The target was the UPF0122 protein KQ78_00740 from Candidatus Izimaplasma: MDILEKALGIIELYDLYQALLTDKQKEYFESYYFDNFSITEISENMNVSRNAIHDQLKKTVNKLNDFEEKLNLKRLGKERKNIINKLIDVSKDEEVIGLLTELKKVE

We started from this antibody Fv: VH: EVKLDETGGGLVQPGRPMKLSCVASGFTESITSLNWVRQSPEKGLEWVAQIYFFLDSDETYYSDSVKGRFTISRDDSKSSVYLQMNNLRAEDMGIYYCTSREGDLYYWGQGTLVTVSA VL: DVVMTQTPLSLPVSLGDQASISCRSSQSLLDSDGNTNFHWYLQKPGQSPKLLIYKVSNRASGVPDRFSGSGSGTDFTLKISRVEAEDLGVYFCSQENADTITFGGGTKLEIK

Predicted starting complex, target first:
Amino acid sequence: MDILEKALGIIELYDLYQALLTDKQKEYFESYYFDNFSITEISENMNVSRNAIHDQLKKTVNKLNDFEEKLNLKRLGKERKNIINKLIDVSKDEEVIGLLTELKKVE
Amino acid sequence: EVKLDETGGGLVQPGRPMKLSCVASGFTESITSLNWVRQSPEKGLEWVAQIYFFLDSDETYYSDSVKGRFTISRDDSKSSVYLQMNNLRAEDMGIYYCTSREGDLYYWGQGTLVTVSA
Amino acid sequence: DVVMTQTPLSLPVSLGDQASISCRSSQSLLDSDGNTNFHWYLQKPGQSPKLLIYKVSNRASGVPDRFSGSGSGTDFTLKISRVEAEDLGVYFCSQENADTITFGGGTKLEIK
């Protein structure tokens, strides 16, 4: 699995589970993954050691993986989306297609 | 028991390369980083290079005295970290330690001697 | 780079004496999380350095309580309440930050 695929996978888990993280965990995660700051830049900007940032990022990624292992929102969401798409493909009723399209937007 | 074992030191002529290895074992959690630190009578303990093992990619850092000449890398299949040292100079001579931490506790290997002599 | 200055360079003692070693940094080591990334190591003859005290005052696993660390900002002290033969060696302070990791020049604890 390449580096980009791993990062996108982690970001997807963050989108699903960020409400369960502390503000500090979110701040470090977003600085690294969304703002594209290096660990050194985060360290300088926040006046904390590189060790502290690495520790916090590792804990956050581990929590995100643990949440998915236990709650399966990514996996079950993918299964739900596949079923909805199949229903849209076989339906001829515009009202049903409309409801299925709206259901697909529910996360 | 945490263990860090350095190998690869020896006698080398100025301008020549050398590669050091560090094998890590005994950690209860995956290590997150490893440093090379060298010790000489003239300069004492001097940090050389650092590698952070992160999910996306390794991040590497170098002291100004070795930038462009030294490269730190790893091989997970062998639980090993390497220090490739090119264009060695007399001031690079010393005992090279690999160090790593688990939480707040720092561990050091036994060291490997690098002698640079004409 | 942060310069770490240790005093004294050599500290002769008798067994049972109290010993005190000082380390000063060229800039404050207090970070924005309230941590001070300052550590003490002991290097016994023929061995590599071993962690003694981390984050100013916390003893590493297996370190006897006769060792204590204190200080803040730029000034730090290691005390040994009753020196034993196994305490002999060279003590180093260290700091870490975003740029570099730096060490003090060492203090040799030796018998008078």

The site was mostly helical. It included a hydrophobic patch at Y32, I39 and L57, a loop from N47 to S49, and a polar stretch holding R50, N51, H54, D55 and K58. Antibody residues carry VH or VL and are numbered sequentially along each chain; unlabelled residues are the target's. Every structure and binding effect here came from prediction, with nothing measured in a laboratory.

## Round 1

We begin with VH Y52R/VL E96W/VL D99S. VH Y52 had rested on R50 and H54, both it and VL E96 hydrogen-bonded to N51, and VL D99 sat near the like-charged E44. In the prediction, the set appeared severely detrimental to binding. No reliable pose emerged, so contacts cannot explain the result, though an arginine beside R50 may have been repelled.

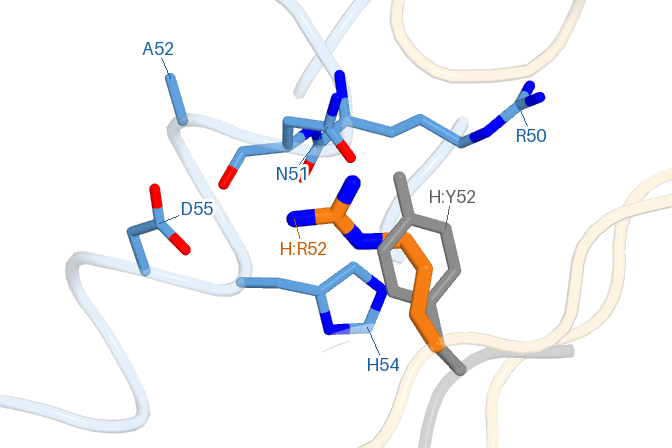
VH Y52R, laid onto the earlier pose near R50, N51 and H54, with the old side chain gray, the new one orange and target residues blue. The close-ups each come from a single predicted structure, whose polar contacts are dashed; the discussion ignores those that don't recur across predictions.

## Round 2

VL E96D shortened an acid that hydrogen-bonded to N51. Compared with the starting design, it was predicted to enhance affinity greatly, and it became the current lead. The bond survived, VH L55 and VH E59 gained packing on H54, and the VH E29 backbone reached K58, although VL contacts with V48 and R50 lapsed. The shorter side chain probably let the antibody settle more favorably while still holding N51.

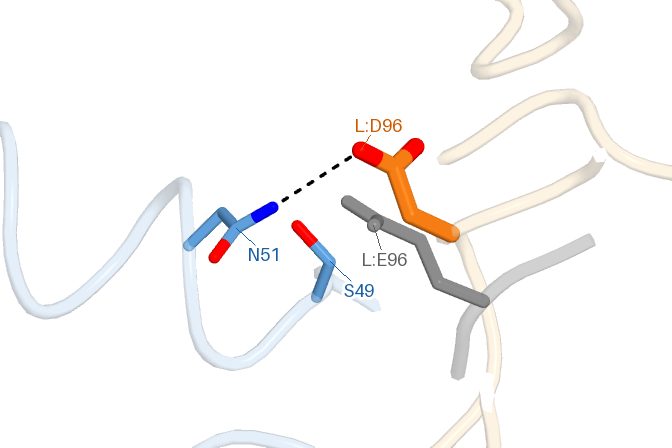
VL E96D beside S49 and N51.

## Round 3

Next came VH Y52L/VH R101Y/VL D33E. VH Y52 had touched R50, N51 and H54, VH R101 bonded to N51 and D55, and VL D33 to K24 and Y28. When these were introduced, the modelled complex was weaker. The leucine moved to I39, the new tyrosine merely rested on N51, and the glutamate held Y28 but not K24. Shedding so many polar bonds together may have been the cost.

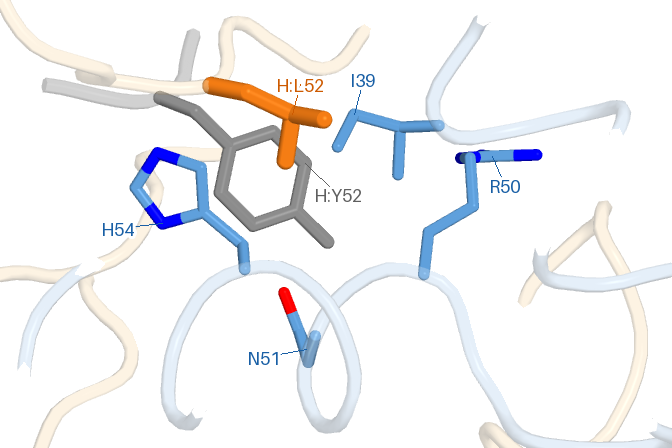
VH Y52L with I39, R50, N51 and H54.

## Round 4

VH F54Y/L55P/D56K rewrote part of CDR-H2. VH F54 had leaned on K58, VH L55 covered Y32, I39, H54 and L57, and VH D56 only grazed the target. Introduced into this binder, the trio was a major setback for predicted binding. The tyrosine took over the leucine's patch, the proline moved to K6 and I10, and the lysine reached Y32, Y33 and N36. Proline may have distorted the loop, though it was not tested alone.

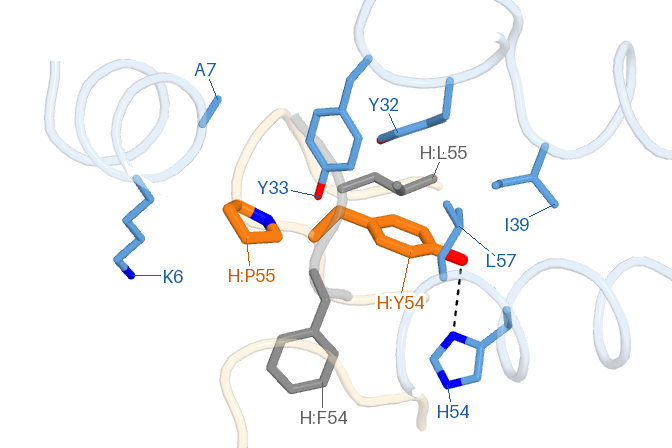
VH L55P/F54Y near K6, Y32, I39, H54 and L57, with the old binder laid onto the new pose.

## Round 5

In VH L55P/VL D31E/VL S32D, the leucine had occupied the hydrophobic patch, VL D31 touched V48, and VL S32 bonded to the M46 and N47 backbone. The combination appeared detrimental to computed binding. Proline touched only I10, while the new acids bonded to S49 and N47, and the K24 salt bridge disappeared. Those new bonds seemingly could not repay the losses.

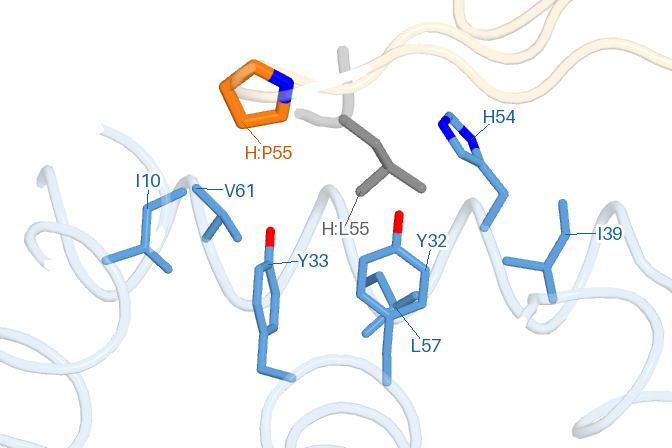
VH L55P with I10, Y32, I39, H54 and L57.

## Round 6

VH Y52L/L55E/D56G replaced the tyrosine bonded to N51, the leucine on the patch and a barely engaged aspartate. Compared with the current lead, it was predicted to preserve affinity, and was not kept. VH L52 packed on R50 and H54, VH E55 formed a salt bridge with K6, VH Q50 picked up N51, and VH T32 bonded to H54 and K58. These gains plausibly balanced the losses.

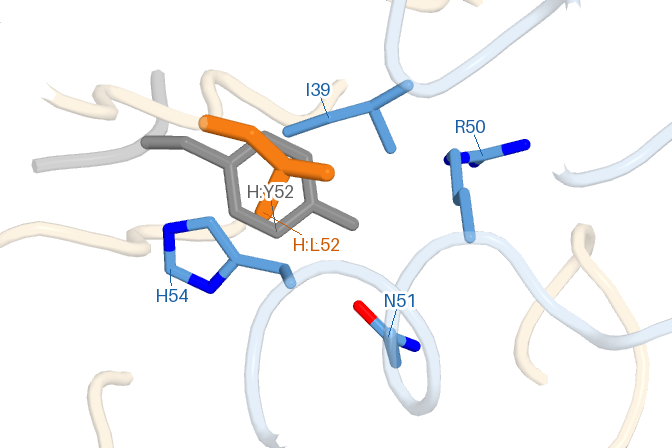
VH Y52L among I39, R50, N51 and H54.

## Round 7

VH L55E then came alone, removing the leucine from Y32, I39, H54 and L57. With it in place, the modelled complex was weaker. The glutamate only brushed I10 and V61, with no bridge to K6. It apparently needed accompanying changes, like those in round 6, to offset the lost packing.

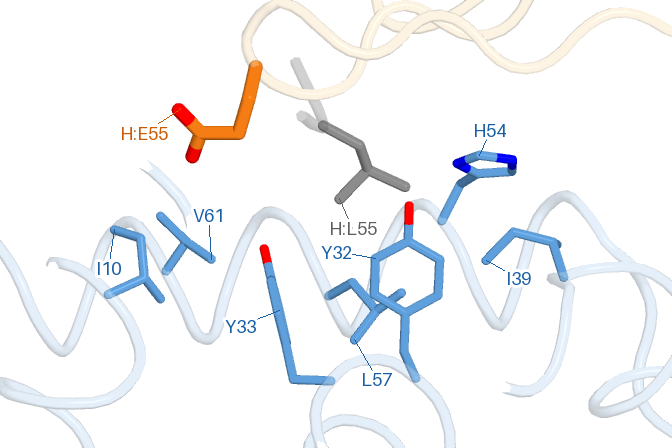
VH L55E near I10, Y32, I39, L57 and V61.

## Round 8

VL D96R reversed the charge of the aspartate bonded to N51. In this binder, it was a setback for predicted binding. The arginine hardly reached N51, the pose shifted, and VH Y52 lost its hold on R50 and the N51 backbone. A long, positive side chain probably fitted poorly where a short acid had served.

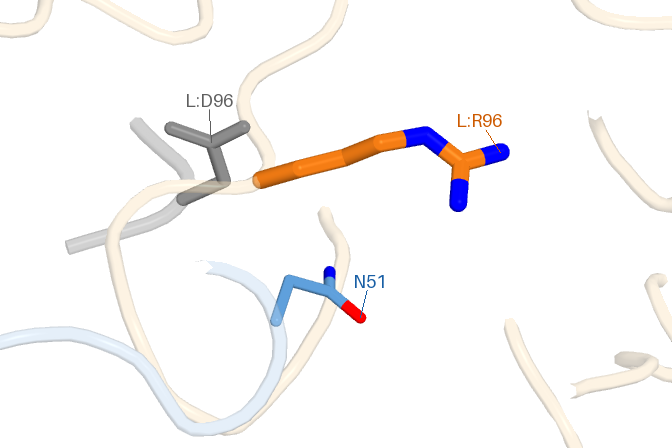
VL D96R beside N51.

## Round 9

VH L55V/VL S32G/VL D96L altered residues that held the hydrophobic patch, the M46 and N47 backbone, and N51, respectively. The set appeared strongly detrimental to modelled binding. Valine moved to I10 and V61, glycine kept only the backbone bond to N47, and leucine offered N51 no hydrogen bond. Weakening three attachments at once likely explains the size of the loss.

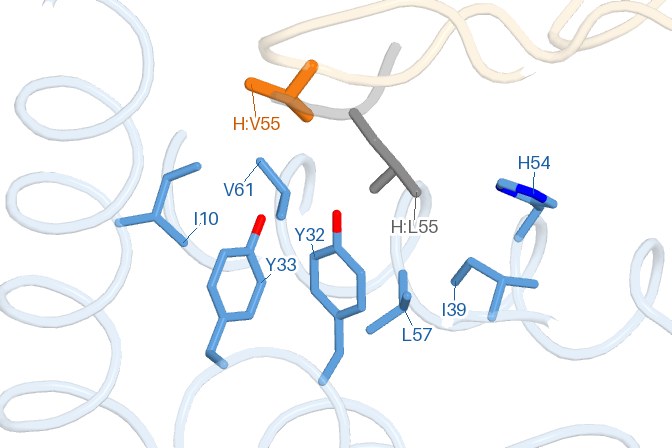
VH L55V with I10, Y32, I39, L57 and V61.

## Round 10

VL D33E lengthened the acid that bridged to K24 and bonded to Y28. Against the current lead, it was predicted to leave affinity about unchanged, and was set aside. Glutamate kept the Y28 bond and traded the salt bridge for packing on Y28 and V48, apparently an even exchange.

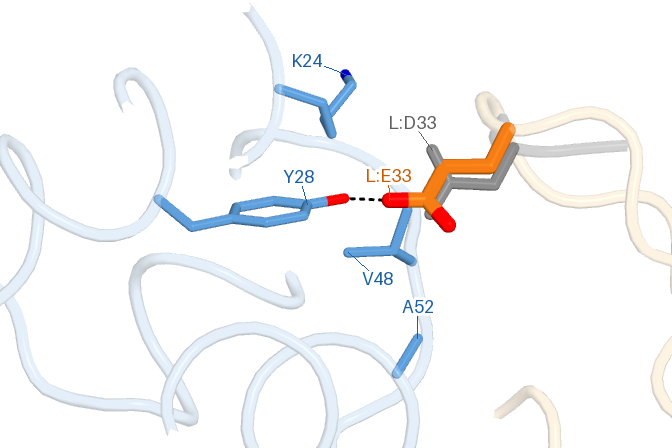
VL D33E near K24, Y28 and V48.

## Round 11

Now consider VH S33N/VH Y52L/VH L55E/VL N97L. VH S33 and VL N97 had only grazed N51 and S49, while VH Y52 held R50, N51 and H54, and VH L55 covered the patch. When all four were introduced, the modelled complex was tighter, and this became the current lead.

VH N33 and VH Q50 now bonded to N51, VH L52 packed on R50 and H54, and VL L97 lay against V48 and S49. VH E55 made little contact. Since round 6 shared two of these substitutions and was neutral, the newly engaged VH N33 and VL L97 are plausible contributors, though neither was isolated.

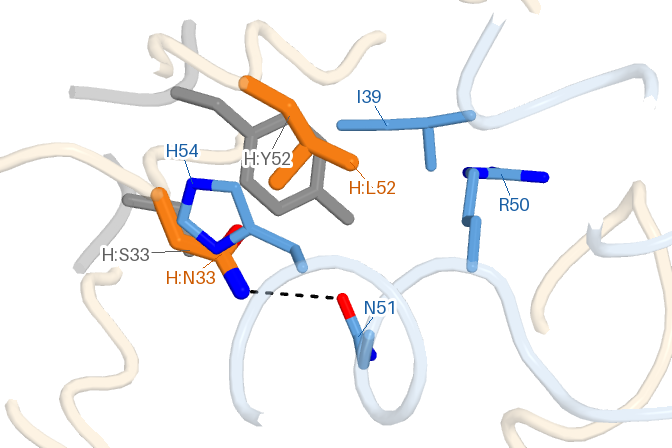
VH Y52L/S33N with I39, R50, N51 and H54.

## Round 12

VH R101Y replaced an arginine that packed on N51 and bridged to D55. Introduced here, it was a neutral change for predicted binding, and was not retained. Tyrosine kept the packing, and VH Y106 regained a bond to N51, perhaps compensating for the lost salt bridge.

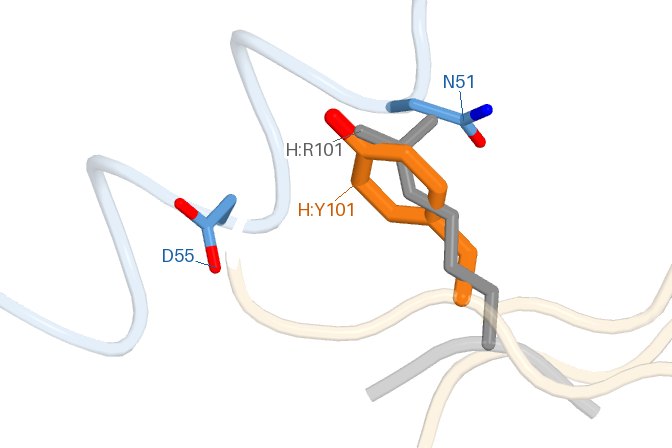
VH R101Y beside N51 and D55.

## Round 13

VL D99E extended an acid that lay near E44 and held R50 through both a salt bridge and a backbone bond. It appeared inconsequential for computed binding, so the current lead stood. Only the salt bridge vanished, suggesting that it contributed little.

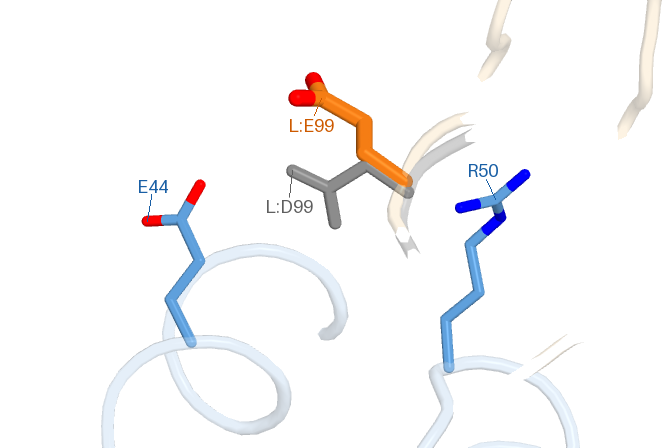
VL D99E with E44 and R50.

## Round 14

In VH E59D/VH R101H/VL D99N, the old residues had engaged S38 through T40, N51 and D55, and R50, respectively. Relative to the current lead, the set was predicted to preserve affinity, and was left behind. The shorter VH D59 lost its bonds, but histidine bonded to N51, and asparagine to both E44 and R50. Relieving the repulsion with E44 may have offset the losses.

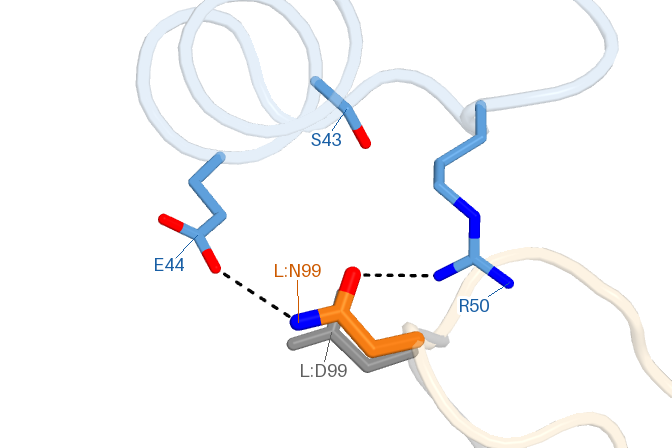
VL D99N near S43, E44 and R50.

## Round 15

VL L30I changed a residue that scarcely reached N47. With it introduced, the modelled complex was no different, and the current lead remained. Isoleucine was just as peripheral, which probably explains the indifference.

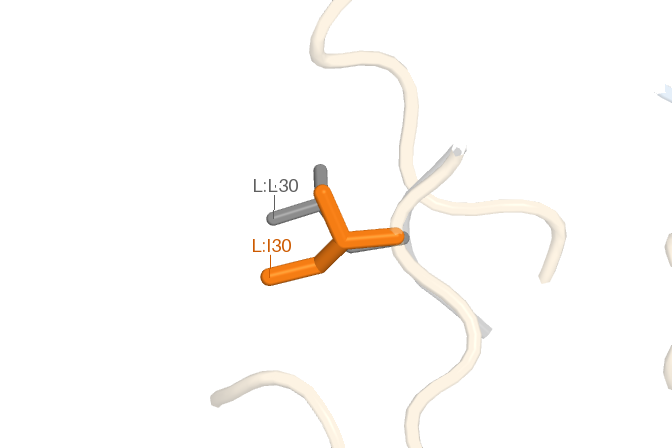
VL L30I, with no target residue close enough to draw.

## Round 16

Next was VH F53I/VH R101Y/VH G103D/VL S32G. VH F53 had bonded through its backbone to H54, VH R101 bridged to D55, VH G103 grazed D55, and VL S32 held M46 and N47. Together they were a neutral change for predicted binding, and were not carried forward.

The backbone bonds to H54 and N47 survived, as they need no particular side chain. VH D103 gained a bridge to K59 but approached the like-charged D55. N51 lost its bonds to VH N33 and VL D96 while gaining VH Y106, so its partners seemed partly interchangeable.

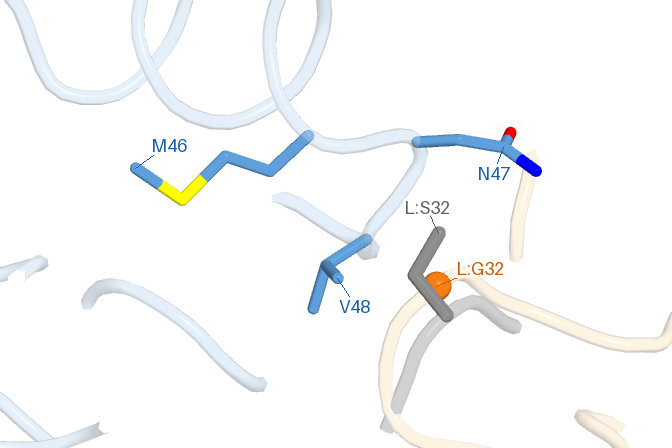
VL S32G beside M46, N47 and V48.

## Round 17

VH F53T/VH S57I/VL D33E replaced the residue whose backbone held H54, a serine barely reaching Y32, and the acid on K24 and Y28. The combination appeared beneficial to predicted binding and became the current lead. Threonine kept the backbone bond, isoleucine packed on I3, VL E33 repeated its earlier trade, and VH E55 settled against I10. Because VL D33E had been neutral in an earlier lead, the added packing on the first helix is a plausible, unproven cause.

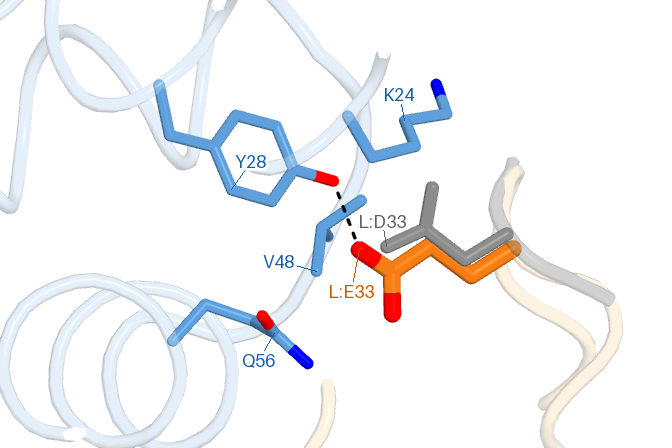
VL D33E with K24, Y28 and V48.

## What this target wants

That design was the best overall, predicted to bind far better than the start, with a confidently modelled interface. It carried VH S33N/Y52L/F53T/L55E/S57I and VL D33E/E96D/N97L: VH: EVKLDETGGGLVQPGRPMKLSCVASGFTESITNLNWVRQSPEKGLEWVAQILTFEDIDETYYSDSVKGRFTISRDDSKSSVYLQMNNLRAEDMGIYYCTSREGDLYYWGQGTLVTVSA VL: DVVMTQTPLSLPVSLGDQASISCRSSQSLLDSEGNTNFHWYLQKPGQSPKLLIYKVSNRASGVPDRFSGSGSGTDFTLKISRVEAEDLGVYFCSQDLADTITFGGGTKLEIK

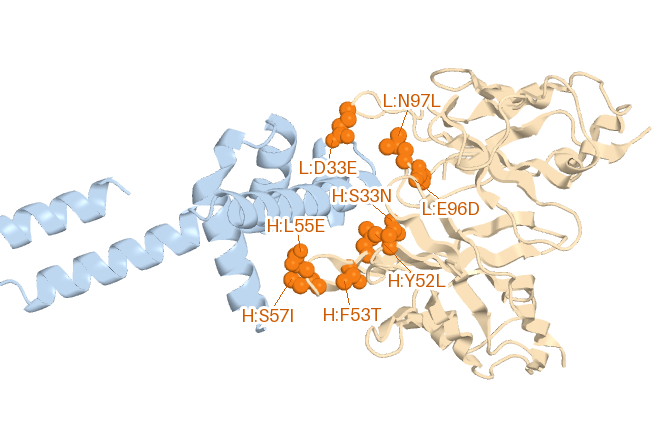
The final complex, with the target pale blue, the binder pale orange and side chains differing from the start as orange spheres.

The predictions favored surrounding N51 with hydrogen-bonding partners: a short acid at VL 96, the clearest single gain, alongside VH N33 and VH Q50. Around that center they favored hydrophobic packing, with VH L52 on R50 and H54, VH F54 across Y32, Y33, L57, K58 and V61, VH I57 on I3, and VL L97 on V48 and S49.

Polar contacts completed the interface: VH T32 with H54 and K58, VH E59 and VH Y61 with T40, VL S32 with N47, and VL E33 with Y28. VH E55 and VH D56 ended up paired with K6, but glutamate at VH 55 was acceptable only with other changes. The salt bridges from VH 101, VL 33 and VL 99 each appeared dispensable.

The predictions argued against arginine at VL 96 and against giving up VH L55's packing without compensation. Proline or valine at VH 55, arginine at VH 52, and tryptophan or leucine at VL 96 also warrant caution, although they were seen only in combinations.